Changing a minibinder against a dienelactone hydrolase domain-containing protein

The target, a dienelactone hydrolase domain-containing protein from leotiomyceta (possibly just one domain), had this sequence: MPGQDDYLAKPSGECCLKGSIHEGEGRGRFETVSGMNTYITSPKEGTANGNIVLYFPDVWGFFPNGFLIMDGFADAGYQVLGPDYFRGDPVWKHRKDRNDNSDPNFDYEAWKVKHITFADEAVPKWVTEVKSKFGNSDTKYACVG

The 79-residue minibinder started as: GEKITVITDEFGNTFFLFEDDDFLLVIKVKPDGTVVAFVDDDDNVVAVFFKNYNIRKILKKIKELAKKSKTKVFLTFFF

Predicted complex (target, then binder):
Amino acid sequence: MPGQDDYLAKPSGECCLKGSIHEGEGRGRFETVSGMNTYITSPKEGTANGNIVLYFPDVWGFFPNGFLIMDGFADAGYQVLGPDYFRGDPVWKHRKDRNDNSDPNFDYEAWKVKHITFADEAVPKWVTEVKSKFGNSDTKYACVG
Amino acid sequence: GEKITVITDEFGNTFFLFEDDDFLLVIKVKPDGTVVAFVDDDDNVVAVFFKNYNIRKILKKIKELAKKSKTKVFLTFFF
């Protein structure tokens, strides 16, 4: 098995990680915005288009694919920010894949309610602060998740 | 002018960012054909899911959802 060609062991938790694990962490940085850890990645010098992409992670959090997507929009000229409203507790901390129900102590519905409740309160404040600190009256915003 | 940015990820999702003078919208197309549209309107975030790709229906639905909340974020679509 060549590692990054196509394969990891399938019967264990490794099979759930095969195609989704990347070695890079993204080229951006983390900064606290409105009390939330926030991934920030910026266009290369001279390529900024003045607009911003807001990245809202799904239950898997940033997972390596999220960094690639955010950096991709930055490479296209957009300032990109994504809040960690899971506060370091995305679903992969509890499940190896989408169908893994093997942990009897993990109550997914309770986990979801907890994080939705926090995010519903926190994200509007985060959006306001992002617009204030990173945008201006000409800035257009797009959301992605 | 109008600009379209296209990004693909390793899972087969294709992201289209549509930009013009007044409008910025990202549309995500999953490998199974599911279309997810995202909009930020008046400090609101709206994400909606569609089984069939039809941009006019997607935009109409996004506008309907955005009318109800000027400051509320509909994060339940991400969970």

The site was largely hydrophobic. The binder's strands lay against target helix residues I69 and F73 and the target strand from K140 to V144, while its C-terminal loop reached target V59, Y85 and I116. The structures and binding effects below all came from computation, not measurement. Each mutant was built from and compared with the best design so far, called the reference. Residues belong to the binder unless labelled as the target's.

The first mutant combined L17Y and F38M. L17 had rested on target F73 and Y78, and F38 on target C143, V144 and G145. The pair seemed to leave predicted affinity lower. No reliable pose emerged, so crowding at 17 and lost aromatic packing at 38 remained guesses.

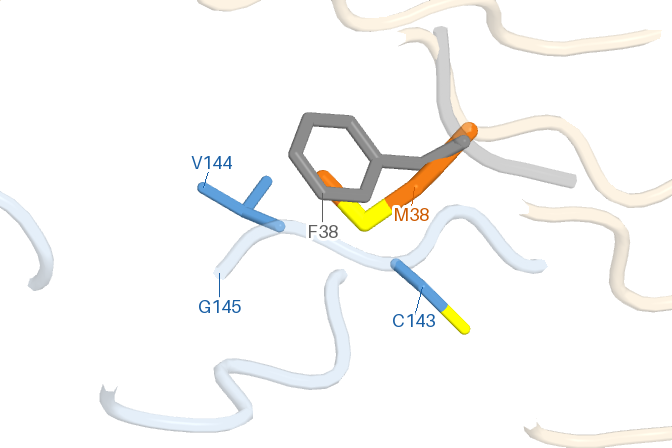
F38M beside target C143, V144 and G145, with the old side chain gray, the new one orange and target residues blue. Throughout, dashed lines are the polar contacts of just the one model drawn; only those that persist from model to model count as bonds in the text.

Next came F15W and V45G. F15 had touched target I69 and V144, and V45 target F56 and C143. The computed call was that binding went down. The binder's placement was uncertain, but tryptophan may have been too bulky, or glycine may have loosened its strand.

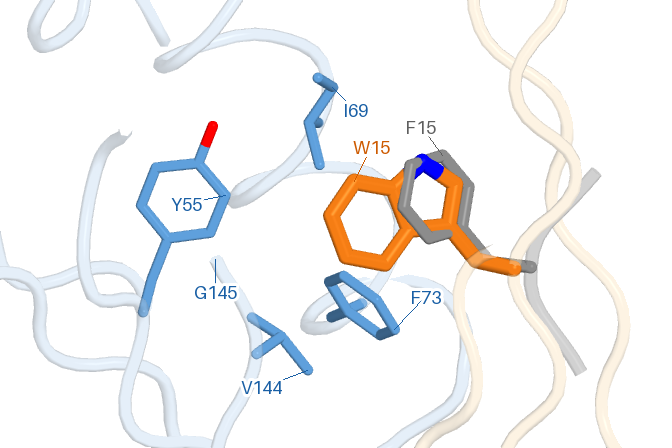
F15W near target I69, F73 and V144.

F23L and L75I changed a residue that grazed target K140 and one that lay against target A119 and V123. Given both, the binder was expected to bind about the same, and the reference stayed. L23 still grazed target K140, while I75 kept only target V123. Similar hydrophobic side chains apparently sufficed.

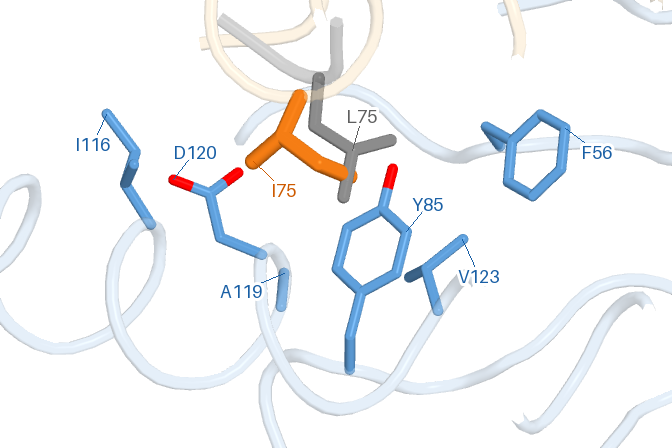
L75I near target A119, D120 and V123.

K28N, V45I and F79Y came together. K28 had hydrogen-bonded to the backbone of target G145, V45 had touched target F56 and C143, and F79 had nestled among target V59, Y85, F86, K112, H115 and I116. With these changes, the binder was predicted to bind less avidly. Without a dependable pose, no single change could be blamed.

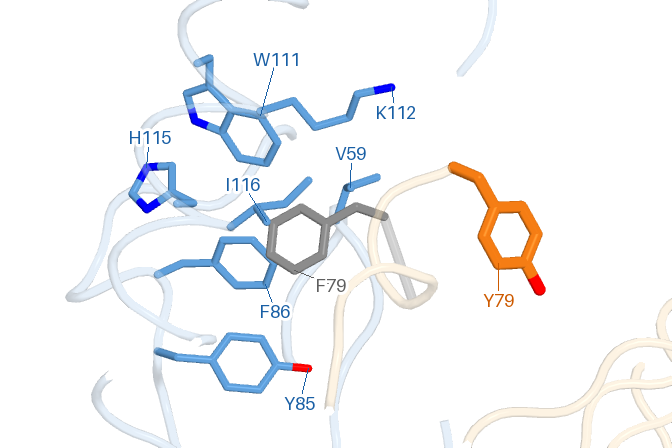
F79Y among target V59, Y85, F86, K112, H115 and I116.

F15W was then paired with K72A. F15 had met target I69 and V144, whereas K72 had no lasting contact. Modelled affinity appeared to end up lower. The pose was unresolved, but two losses sharing F15W suggested, without proving it, that the larger ring fitted poorly.

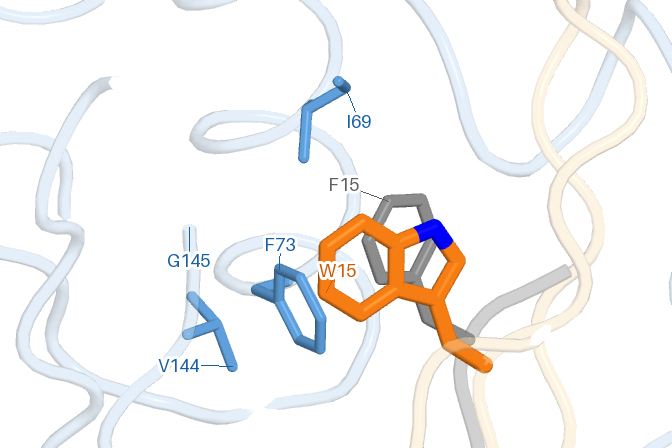
F15W beside target I69, F73, V144 and G145.

D9G and L75N replaced a hydrogen-bond partner of target N65 and the leucine on target A119 and V123. Here the prediction was that binding fell. The new contacts could not be trusted, though glycine cannot make that side-chain bond, and polar asparagine probably suited the nonpolar patch badly.

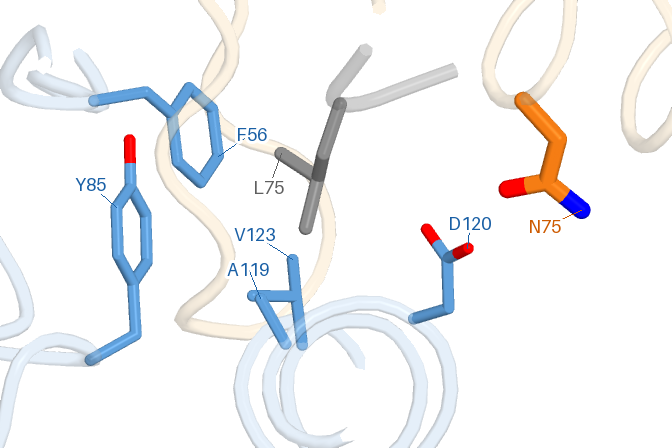
L75N laid onto the earlier design's pose, near target A119 and V123.

L24Q and F78A followed. L24 had sat against target Y78, K140, Y141 and A142, and F78 against target F56 and G145. Given this pair, the binder was expected to bind worse. It found no clear placement, perhaps because both changes removed hydrophobic surface.

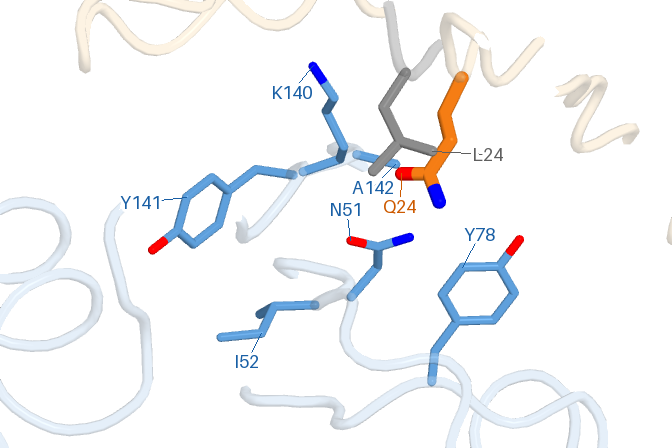
L24Q near target Y78, K140, Y141 and A142.

L17A and E19G trimmed the leucine on target F73 and Y78 and the glutamate hydrogen-bonded to target N51 and Y78. With both, the modelled binder bound much as before, so the reference was kept. G19 lost those bonds, A17 retained both partners, and T5 and F15 gained target A76 and F73, respectively. The added packing may have compensated.

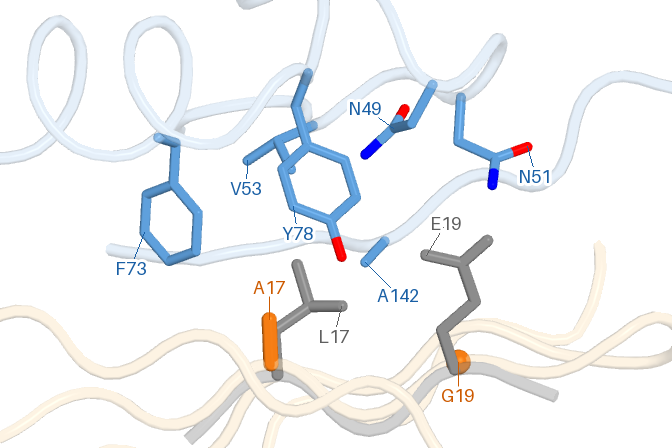
L17A and E19G near target N51, F73 and Y78.

The next mutant carried L24F and V73L. L24 had touched target Y78 and K140 through A142, while V73 had no regular partner. These changes seemed to leave predicted affinity higher, and the mutant became the reference. The pose shifted, and F24 added target N51 to the old contacts, although E19 lost its bond to that residue and V26 left target F73. Since L73 stayed unengaged, the broader ring at 24 was the likelier cause.

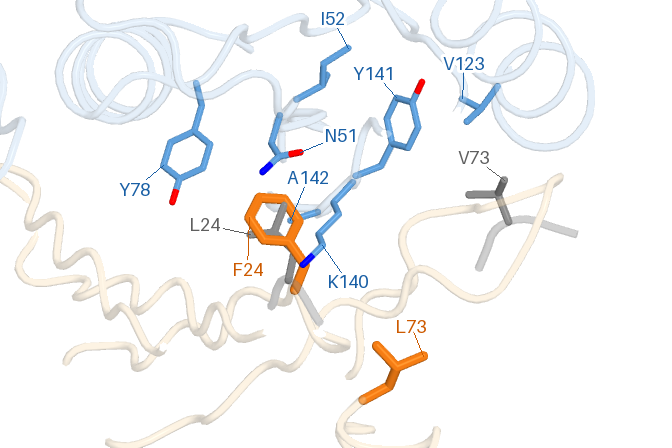
L24F and V73L with target N51, Y78, V123, K140, Y141 and A142.

I7L, D9E and D20E were tried together. I7 had lain on target I69, G72 and F73, D9 had hydrogen-bonded to target N65, and D20 had brushed target K140. The computed verdict was that binding dropped. No trustworthy structure explained it, though even conservative changes alter branching and reach.

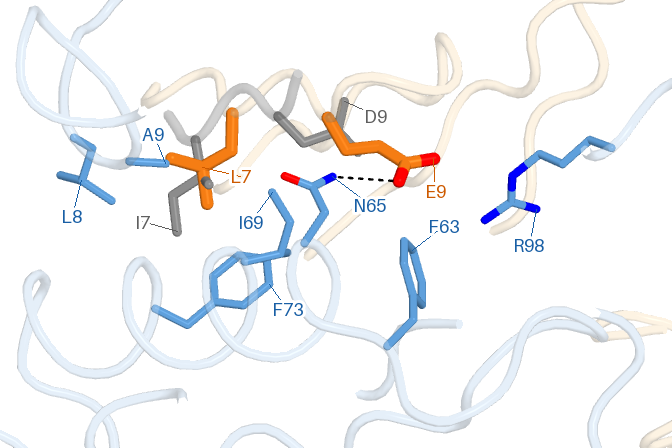
I7L and D9E near target N65, I69 and F73.

E10K and F15Y altered a glutamate that skimmed target L68 and the ring on target I69 and V144. Given these, the binder was expected to bind better, and both were carried forward. In a shifted pose, K10 skimmed target N65, Y15 kept both partners, and T5 reached target Y78. The repositioning may have helped, but neither change was tested alone.

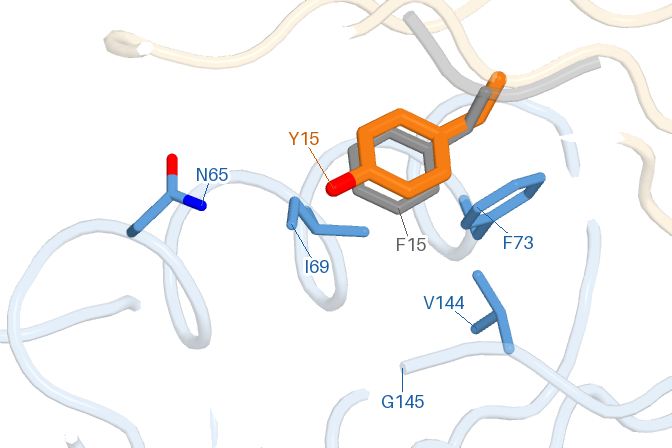
F15Y near target N65, I69, F73 and V144.

Then came E2M, K10F and D40F. E2 had no stable contact, K10 had grazed target N65, and D40 had formed a salt bridge with target K131 and touched target C143. With all three, the binder was predicted to bind more avidly, making a new reference. M2 remained free, F10 settled on target L68, and F40 spread across target L54, V127, K131, Y141, A142 and C143. The added hydrophobic packing plausibly outweighed the lost salt bridge.

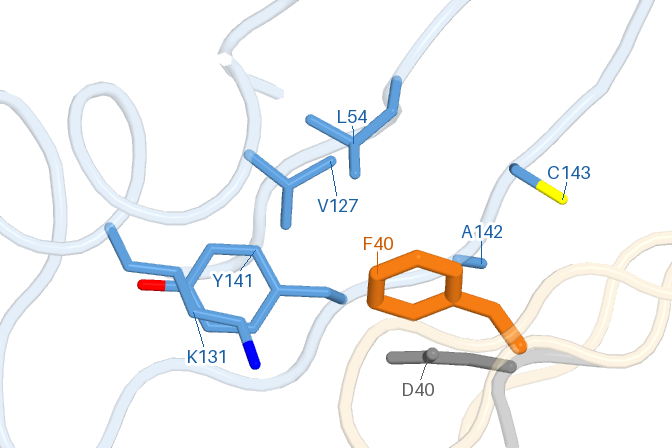
D40F among target L54, V127, K131, Y141, A142 and C143.

E19P and F79N followed. E19 had hydrogen-bonded to target N51 and Y78, and F79 had occupied the pocket around target Y85 and I116. Computed affinity appeared to come out lower. Neither new residue held a contact, and the pose shifted, bringing F74 onto target Y85, A119 and V123. Because E19 had been dispensable earlier, losing the F79 ring was the stronger suspect, though proline could also have distorted its strand.

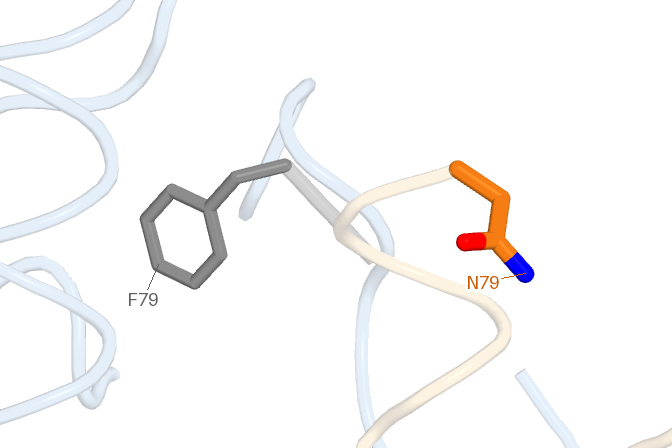
F79N, with the old binder laid onto the new pose and no target residues drawn.

Another mutant combined K3L, Y15V and F78H. K3 had brushed target N49, Y15 had touched target F73 and V144, and F78 had lain on target F56 and G145, its backbone bonded to target V59. The prediction was that binding fell sharply. No credible pose remained, and losing two large hydrophobic rings was a possible reason.

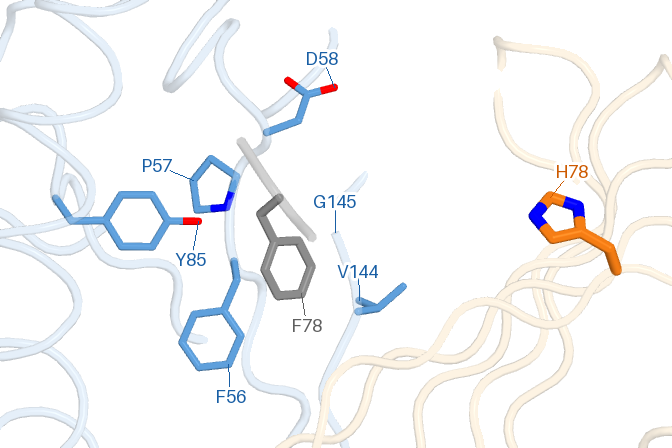
F78H laid onto the earlier design's pose, near target F56, P57, D58 and G145.

V6T and V45I changed one valine with no consistent contact and another resting on target F56 and C143. Given the pair, the binder was expected to bind better, and this became the reference. T6 gained no partner and I45 kept only target F56, so the contacts did not explain the gain.

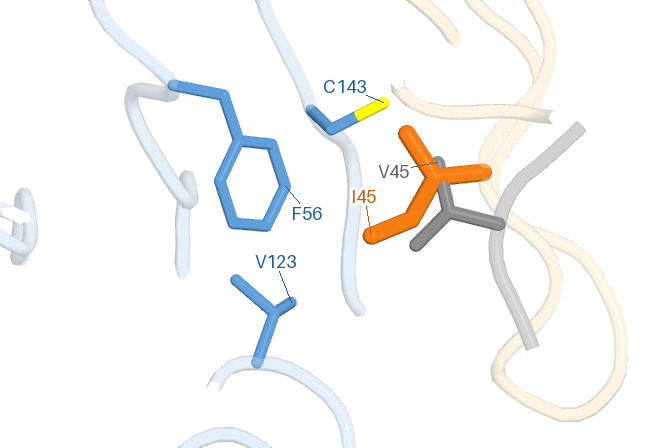
V45I near target F56, V123 and C143.

Among I4V, F11D and R56D, only F11D replaced an interface residue, a ring lying on target N65. With these, the modelled binder bound less avidly. D11 hydrogen-bonded to target N65, but T5 left target F73 and Y78, and I7 left target G72. Looser packing along the binder's first strand may have outweighed gains elsewhere.

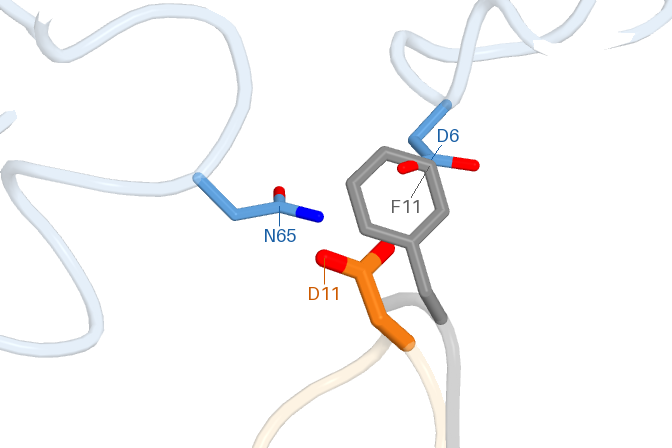
F11D near target D6 and N65.

F23Y and V26I changed a ring with no persistent contact and a valine on target F73 and V144. They seemed to leave predicted affinity lower. Y23 grazed target K140, and I26 met target V53, A142 and V144. T5 lost its packing and D9 its bond to target N65, so the extra bulk perhaps displaced the binder's first strand.

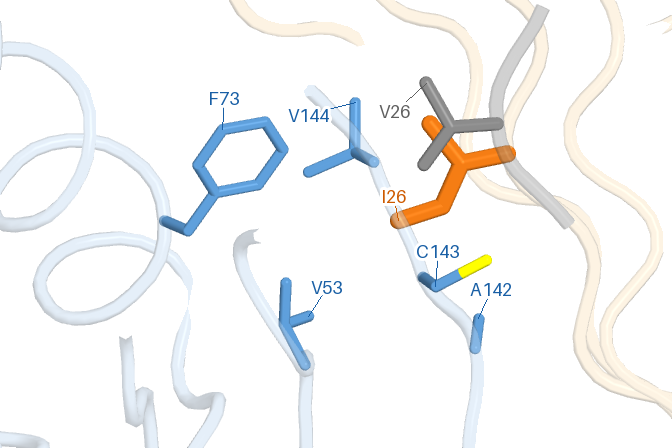
V26I near target V53, F73, A142 and V144.

The best design was the reference established by V6T and V45I. It differed from the start by E2M, V6T, E10F, F15Y, L24F, D40F, V45I and V73L, and was predicted to bind far better, with a confidently modelled interface.

Its sequence was: GMKITTITDFFGNTYFLFEDDDFFLVIKVKPDGTVVAFVFDDDNIVAVFFKNYNIRKILKKIKELAKKSKTKLFLTFFF

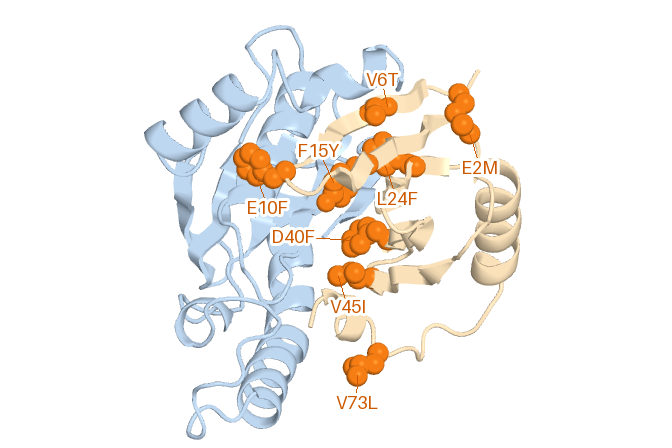
The whole final complex, with the target pale blue, the binder pale orange and side chains that differ from the start as orange spheres.

The predictions favored a binder with a broad aromatic face. F24, F38 and F40 covered target K140 through G145, Y15 met target I69 and V144, and F10 reached target L68. At the C-terminus, F78 lay on target F56, and F79 filled the pocket around target Y85 and I116. Aliphatic residues at 7, 26, 45 and 75 completed the packing, while D9 and K28 hydrogen-bonded to target N65 and G145. Positions 17 and 19 tolerated small residues.

Since changes always came in groups, the warnings were tentative. The predictions disfavored mutants with tryptophan or valine at 15, glycine at 45, isoleucine at 26, a replacement for D9, or smaller or more polar side chains at 24, 75, 78 and 79.